Side-chain changes in a minibinder for a MarR family regulator

The starting design is a 64-residue minibinder that lays two helices against a MarR family winged helix-turn-helix transcriptional regulator from Micrococcales. All structures and effects described here are predictions, with no measurement behind them.

Target: MTTAPTSTAPDPLALESQICFALAVASRGVISAYRSVLEPIHLTHPQYLVMLSLWQHGTLPVRKIADLLRLEAATVSPLIKRLEALDYVRKDRSSHDERVVEVSLTETGAKLRKSAEAIPGKMMAKLDMGESDLLDLHATMTRLIAAVDASHGDAASEDVASHEDASSAPAIRR

Starting design: MDKWEKFFFDLALASMLVFMAAAKAFKESLSKNGDGPFAEFARDFLKDFKEFEKEFEDDDDDDS

Co-folded model of the target and the binder:
């Protein structure tokens, strides 16, 4: 008589809770580390993501930046406004469609990329991880998010919900 | 440095999205059931998330 280990054993649901907790703690830790590294150049985490998008892709419409960050355009617009106030970006109406606002780097924003080149090394040091360790972490996090999204949308709402934000979600999901 | 730039974009993005998704899940969990040690962890987590939300709102405060 003693089945207590079974009732407290690591069942699949307990393991899933531990994984979700670890991911939440890990994301919190990474955000905290970025805050420390970004503070000297006066960027917040989401502002850094906007700058990374522009450094990598060049000029982008606001909607495309929002898609890349998986955020609503209404959430991204204030970030861009702040970056414009810092003279890192500028907004212009598209010459092809005046209803489209495009965001491009200023000379100052482009030059900031040089300062940002130190950020990966600082992050690796703060996280005590090499490049392959971070790539493994990123790959694992991305796969887990995709699996959670697929499991979440498996209840037939996947097609409907995906279509409303599908442009970025299908690209991310593969 | 192109591969590092893509990698760190994805890392920074994934960590933010996971953090926001976890915050959303914790908010929903607390609204349905605000008891237990899980609720205490969720409230502590959301305290940090509220500080993170200010990183968006610093620009949003003057947009009115």
């Amino acid at each position: 008589m003693t089945t207590a280990p079974t009732s407290t054993a690591p069942d699949p649901l307990a393991l899933e809770s531990q994984i979700c907790f670890a991911l939440a703690v890990a994301s919190r830790g990474v955000i905290s580390a970025y805050r420390s590294v970004l503070e000297p150049i006066h960027l917040t985490h989401p502002q850094y993501l906007v700058m990374l998008s522009l450094w990598q892709h060049g000029t982008l419409p606001v909607r495309k930046i929002a898609d890349l960050l998986r955020l609503e355009a209404a959430t991204v617009s204030p970030l861009i406004k702040r970056l414009e106030a810092l003279d890192y970006v500028r907004k212009d109406r598209s010459s092809h469609d005046e209803r489209v606002v495009e965001v491009s780097l200023t000379e100052t924003g482009a030059k900031l990329r040089k300062s940002a080149e130190a950020i990966p090394g600082k992050m690796m040091a703060k996280l005590d991880m090499g490049e392959s360790d971070l790539l493994d972490l990123h790959a694992t996090m991305t796969r887990l998010i995709a699996a959670v999204d697929a499991s979440h949308g498996d209840a037939a709402s996947e097609d409907v919900a995906s279509h409303e934000d599908a442009s970025s979600a299908p690209a991310i999901r593969r | 440095m192109d591969k590092w730039e893509k990698f760190f974009f994805d890392l920074a993005l994934a960590s933010m999205l996971v953090f926001m998704a976890a915050a959303k899940a914790f908010k929903e969990s607390l609204s349905k059931n605000g008891d237990g040690p899980f609720a205490e962890f969720a409230r502590d987590f959301l305290k940090d998330f509220k500080e993170f939300e200010k990183e968006f709102e610093d620009d949003d405060d003057d947009d009115s």

The binder's first helix makes mostly hydrophobic contacts, including Phe9 with the target's Leu49, Leu52, Leu68 and Leu69. Its second helix presents Phe41, Phe45, Phe52 and Phe56, while its Asp44 and Asp48 form salt bridges with target Arg28. Each trial alters the binder and is compared with the reference, the best design so far.

1. Per the model, binding after p.Ala12Tyr and p.Phe45Leu moves downward. Tyr12 keeps alanine's neighbours and also reaches target Ile31 and Leu38, while Leu45 only grazes target Ala24 and Arg28, where phenylalanine rested. Crowding at 12 or lost packing at 45 could be responsible.

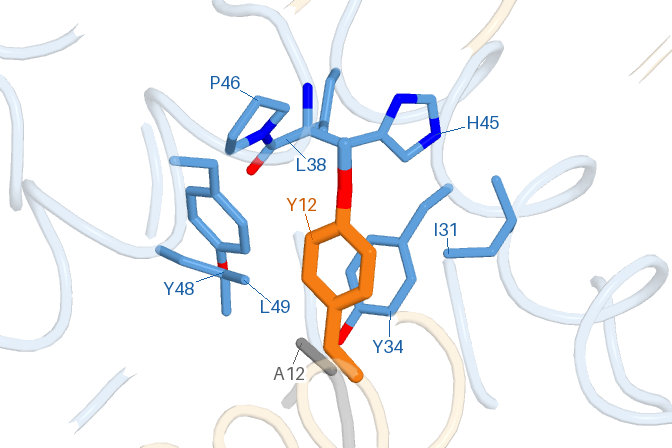
The p.Ala12Tyr site with target Ile31, Tyr34, Leu38 and His45, showing the old side chain in gray, the new in orange and target residues in blue. Throughout, dashed lines are the polar contacts of just the one model drawn; the discussion ignores those that don't recur across predictions.

2. With p.Lys3Gly and p.Phe56Leu, the binder likely ranks alongside the reference. Neither residue at 3 holds a steady contact. Leu56 keeps target Pro46 and Thr75 but releases Leu71 and Leu79, suggesting that a smaller hydrophobic group suffices here.

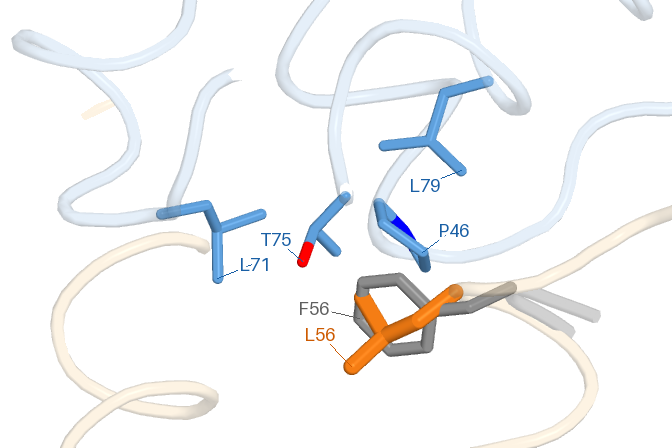
The p.Phe56Leu site with target Pro46, Leu71, Thr75 and Leu79.

3. Introduced into the reference, p.Lys3Glu and p.Glu5Lys produce no net change in predicted binding. Position 3 still has no steady partner. Lys5 replaces a salt bridge to target Arg113 with a nearby like charge, so that bridge appears dispensable.

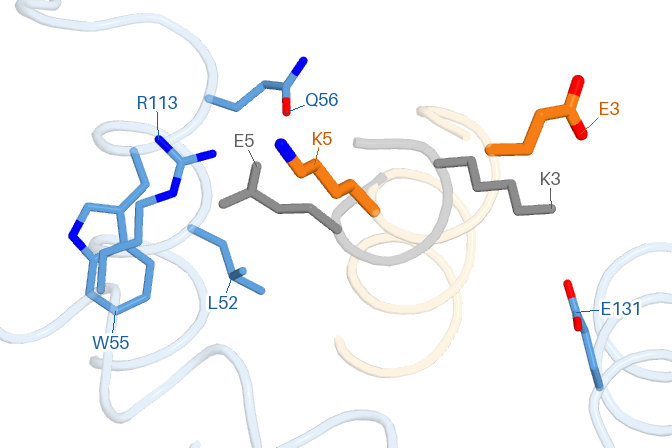
The p.Glu5Lys and p.Lys3Glu sites with target Gln56, Arg113 and Glu131.

4. The pair p.Phe52Met and p.Phe56Tyr gives a binder expected to be looser than the reference. Tyr56 preserves phenylalanine's contacts, but Met52 loses target Ile31 and His45, keeping only Pro46. The binder's Glu55 also loses its salt bridge to target Arg35. Removing the ring at 52 is a plausible cause, though burying a hydroxyl at 56 could contribute.

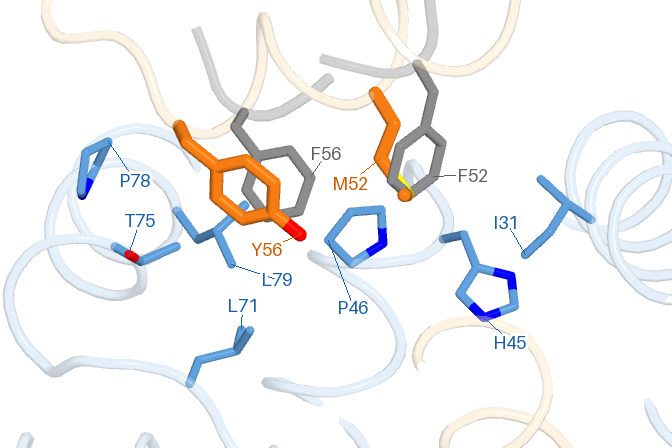
The p.Phe56Tyr and p.Phe52Met sites with target Ile31, His45, Pro46 and Leu71.

5. A design with p.Phe8Ile and p.Glu55Arg should come out level with the reference. Ile8 keeps target Pro120, exchanging Met123, Met124 and Leu134 for Leu52. Arg55 still lies against target Thr44 and Pro46 but gives up the Arg35 salt bridge and the hydrogen bond to the His45 backbone. Neither original side chain seems essential.

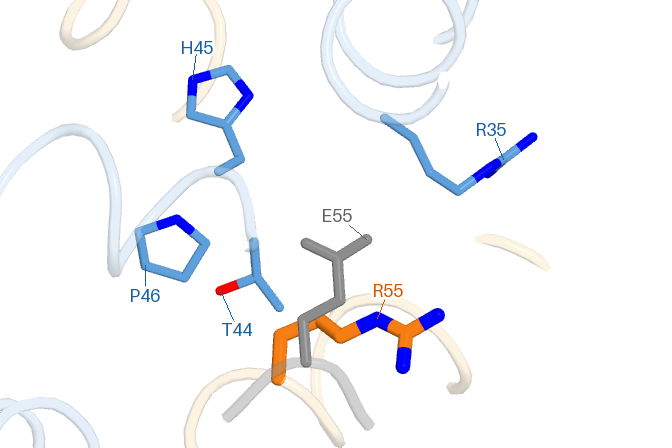
The p.Glu55Arg site with target Arg35, Thr44, His45 and Pro46.

6. Together, p.Leu11Thr and p.Ala12Lys hurt predicted binding. Position 11 goes from marginal contact to none that persists. Lys12 hydrogen-bonds to target His45, but brings a long, charged chain among Tyr34, Tyr48 and Leu49. As with tyrosine, the site may be too confined for the replacement.

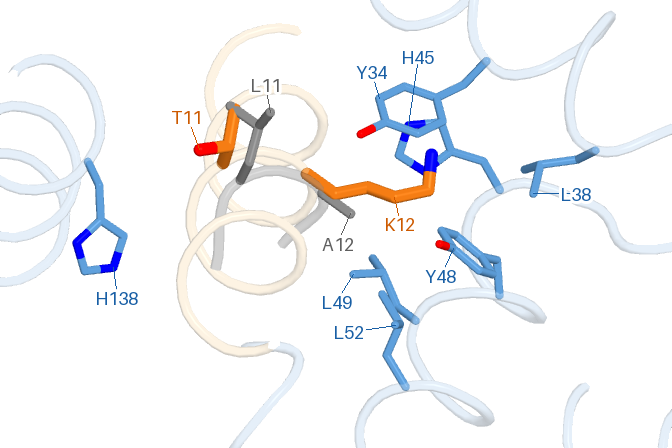
The p.Ala12Lys and p.Leu11Thr sites with target Tyr34, His45, Tyr48 and Leu49.

7. Modelled binding after p.Ala22Gln and p.Phe45Gly falls below that of the reference. Gln22 meets target Ala24 just as alanine does, whereas Gly45 loses Ala24 and scarcely reaches Arg28. Glycine removes the ring and tends to destabilize helices, making it the likelier culprit.

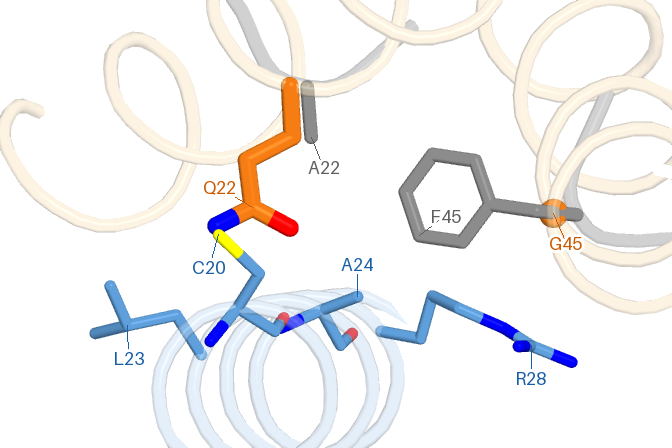
The p.Ala22Gln and p.Phe45Gly sites with target Cys20, Leu23, Ala24 and Arg28.

8. With p.Phe9Ile and p.Met20Trp, the binder is predicted to rank beside the reference. Ile9 retains only Leu52 of the target's leucine cluster, and Trp20 takes over methionine's contact with target Leu71. The contacts do not explain why the lost packing goes unpenalized.

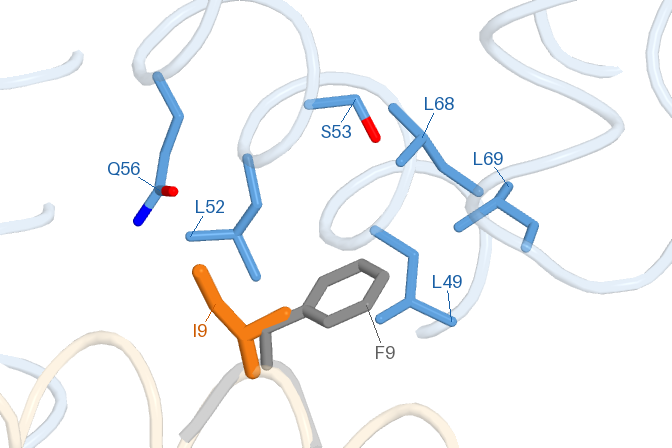
The p.Phe9Ile site with target Leu49, Leu52, Leu68 and Leu69.

9. Introducing p.Ser15Ala and p.Phe26Gln produces a predicted gain in binding. Ala15 touches target Val30, as serine does. Gln26 brushes target Cys20 and Ala24, where phenylalanine has no steady partner, and the binder's Phe41 gains Ala24. Alanine may suit the helix and its nonpolar neighbour better, but the two effects cannot be separated. This design becomes the reference.

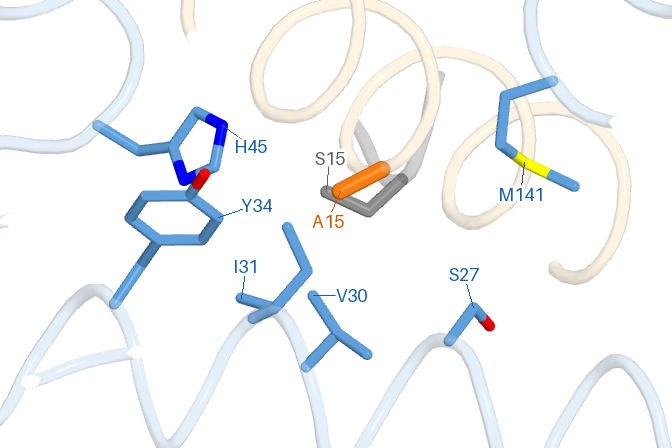
The p.Ser15Ala site with target Ser27, Val30, Ile31 and Tyr34.

10. Under evaluation are p.Glu5Gly and p.Val18Ile, and the result is computed to bind about as tightly as the reference. Gly5 forfeits the bridge to target Arg113, while Ile18 extends beyond target Ser27 to Leu23 and Met141. The effects may be small or may cancel.

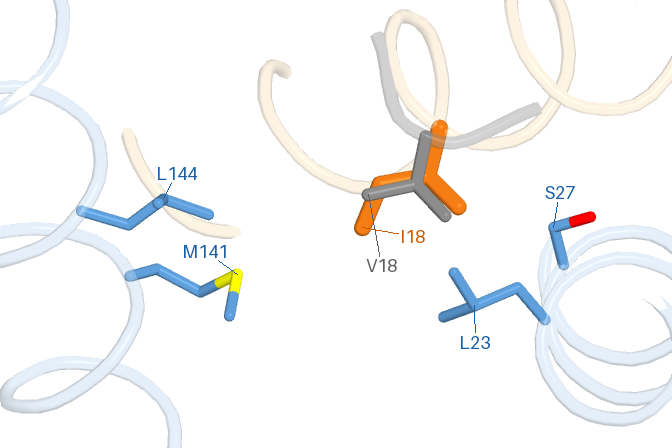
The p.Val18Ile site with target Leu23, Ser27, Met141 and Leu144.

11. If p.Met1Asn and p.Phe52Tyr are tested, the design should come out ahead of the reference. Position 1 has no steady contact before or after. Tyr52 keeps the ring against target Ile31, His45 and Pro46, adding contact with Arg35 and a hydrogen bond to His45. A polar bond added without sacrificing packing is the likely explanation. Both changes enter the reference.

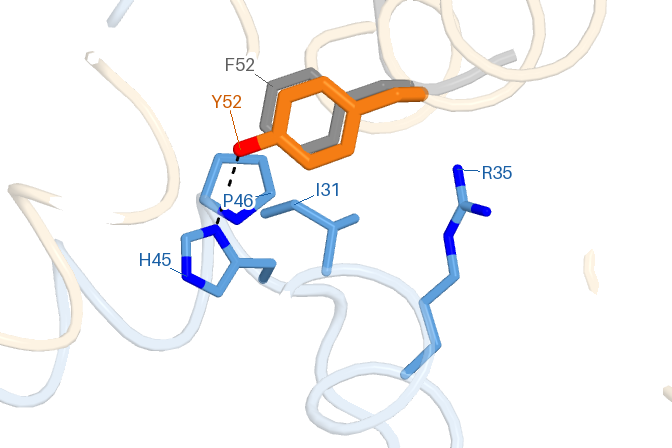
The p.Phe52Tyr site with target Ile31, Arg35, His45 and Pro46.

12. In the model, p.Phe8Asp and p.Glu51Arg together neither help nor hurt binding. Asp8 stays by target Pro120 and hydrogen-bonds to Tyr48 and, through a backbone contact, Tyr34, perhaps compensating for the missing ring. Arg51 leans on target Arg35 despite their like charges.

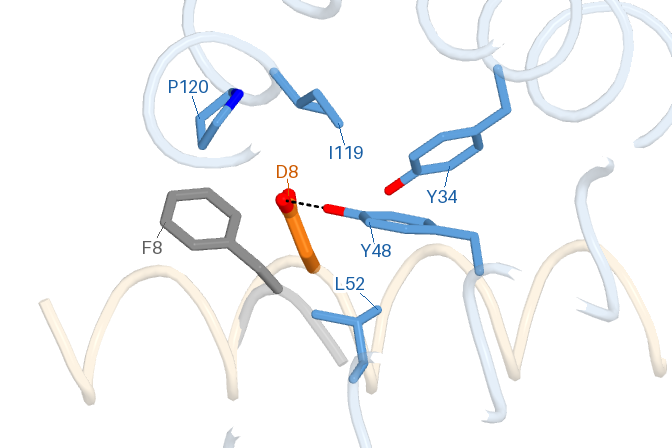
The p.Phe8Asp site with target Tyr34, Tyr48, Leu52 and Pro120.

13. Per the model, binding after p.Trp4Phe and p.Asp58Gly moves neither up nor down. In this reference Trp4 only skims the target, as does its replacement. Gly58 loses contact with target Pro78 and a salt bridge to Lys81, suggesting that this loop interaction contributes little.

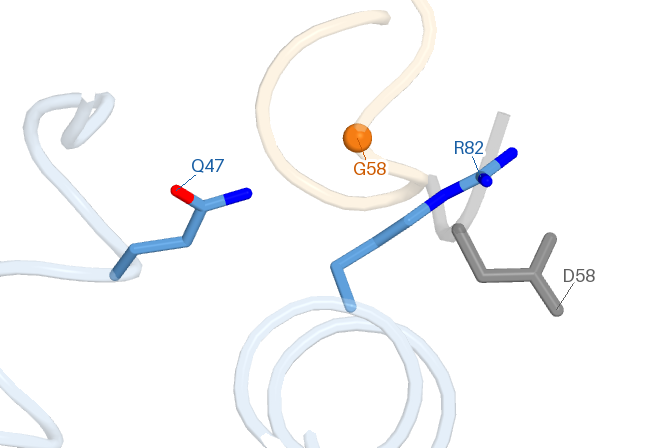
The p.Asp58Gly site with target Gln47 and Arg82, with the old binder laid onto the new pose.

14. With p.Val18Ile and p.Glu51Arg, the binder likely ranks level with the reference. Ile18 adds target Leu23, Met141 and Leu144 to valine's Ser27 contact, and Arg51 again sits against target Arg35. Each change has now appeared with different partners without evident benefit.

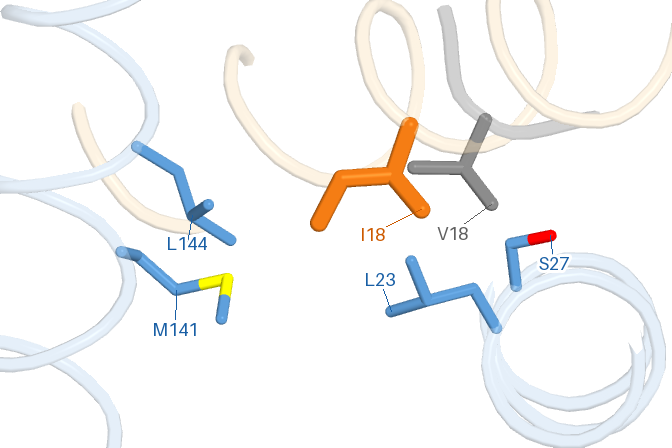
The p.Val18Ile site with target Leu23, Ser27, Met141 and Leu144.

15. Introduced into the reference, p.Phe8Asp and p.Phe19His leave predicted binding about where it was. Asp8 hydrogen-bonds to target Tyr34 and Tyr48. His19 keeps phenylalanine's contacts with target Ser27, Arg28 and Ile31 and adds a hydrogen bond to Ser27, so a polar ring seems acceptable there.

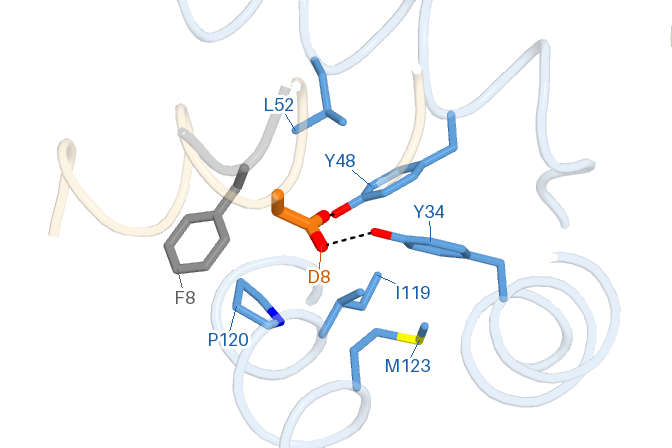
The p.Phe8Asp site with target Tyr34, Tyr48, Pro120 and Met123.

16. The combination of p.Glu5Gly and p.Phe56Met is expected to bind as tightly as the reference. The bridge to target Arg113 again disappears. Met56 releases target Leu71 but keeps Pro46, Thr75 and Leu79, consistent with the tolerance seen for leucine.

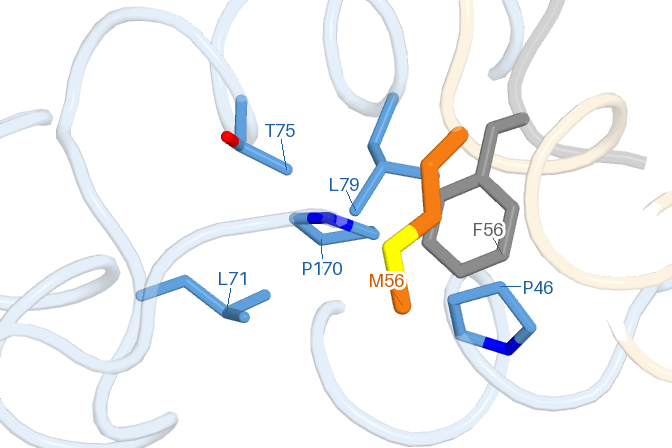
The p.Phe56Met site with target Pro46, Leu71, Thr75 and Leu79.

17. A design carrying p.Trp4Ile and p.Ala12Trp should finish behind the reference. Position 4 remains marginal. Trp12 leaves target Tyr48 for Val30, Tyr34, Met123 and Leu127, and hydrogen-bonds to Tyr34. Every larger residue tried at 12 accompanies a predicted loss despite new contacts, which points to limited room.

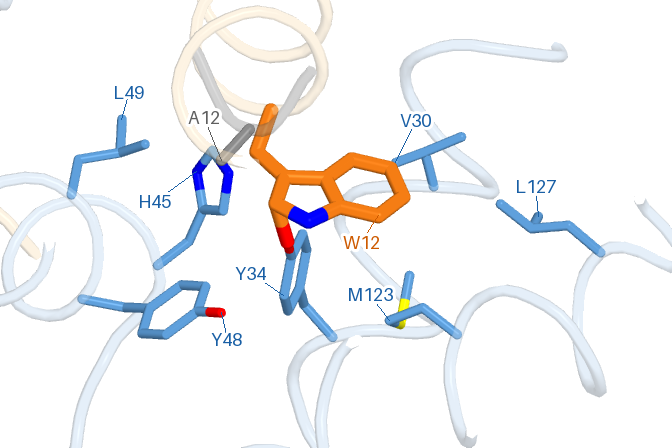
The p.Ala12Trp site with target Val30, Tyr34, Met123 and Leu127.

18. Evaluated together, p.Asp2Met and p.Phe45Tyr hurt predicted binding severely. Position 2 loses only a faint contact with target Gln56, but the whole pose shifts. Tyr45 leaves target Ala24 and Arg28 for Ile31, His45 and Pro46, hydrogen-bonding to His45, and the binder's Phe41 abandons target Phe21, Ala24 and Val25. The original site may have no place for the hydroxyl.

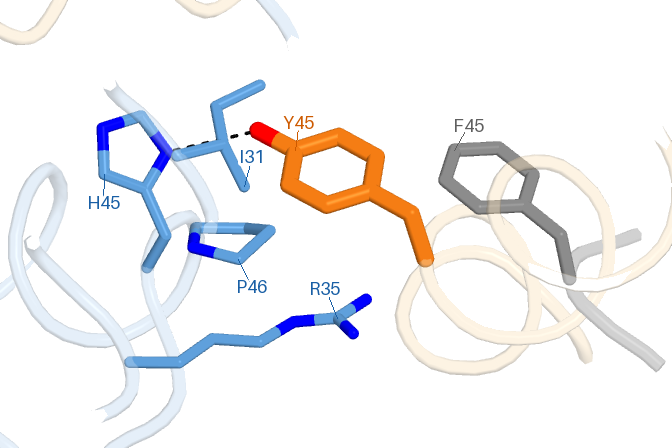
The p.Phe45Tyr site with target Ile31, Arg35, His45 and Pro46, with the old binder laid onto the new pose.

The best design comes from trial 11 and carries p.Met1Asn, p.Ser15Ala, p.Phe26Gln and p.Phe52Tyr. It is predicted to bind far better than the starting design, with a confidently modelled interface.

Final design: NDKWEKFFFDLALAAMLVFMAAAKAQKESLSKNGDGPFAEFARDFLKDFKEYEKEFEDDDDDDS

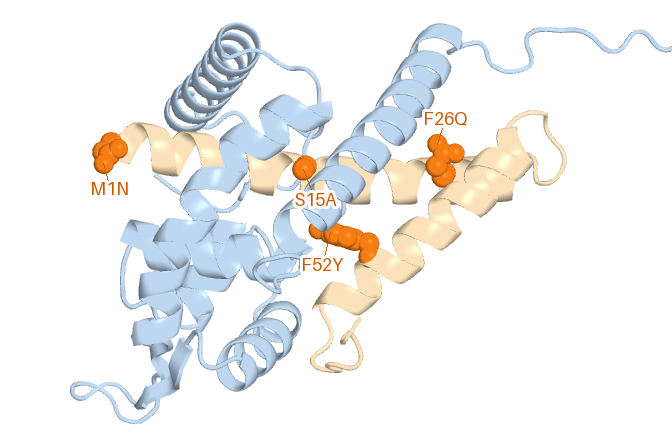
The whole final complex, with the target pale blue, the binder pale orange and side chains that differ from the start as orange spheres.

Although all changes came in pairs, the predictions favor a recognizable pattern: alanine at binder position 12, near target His45 and Tyr48; phenylalanine at 45, against target Ala24 and Arg28; and tyrosine at 52, offering target His45 both a ring and a hydrogen bond. They also favor Ala15 together with Gln26. The binder's Phe41 on target Phe21 and Val25, and its Asp44 and Asp48 paired with target Arg28, remain in the final interface but are untested.

Position 56 accepts phenylalanine, leucine or methionine, position 8 tolerates even aspartate, and the salt bridges from 5, 55 and 58 appear optional. The predictions argue against enlarging residue 12, removing the ring at 52, or either shrinking Phe45 or giving it a hydroxyl.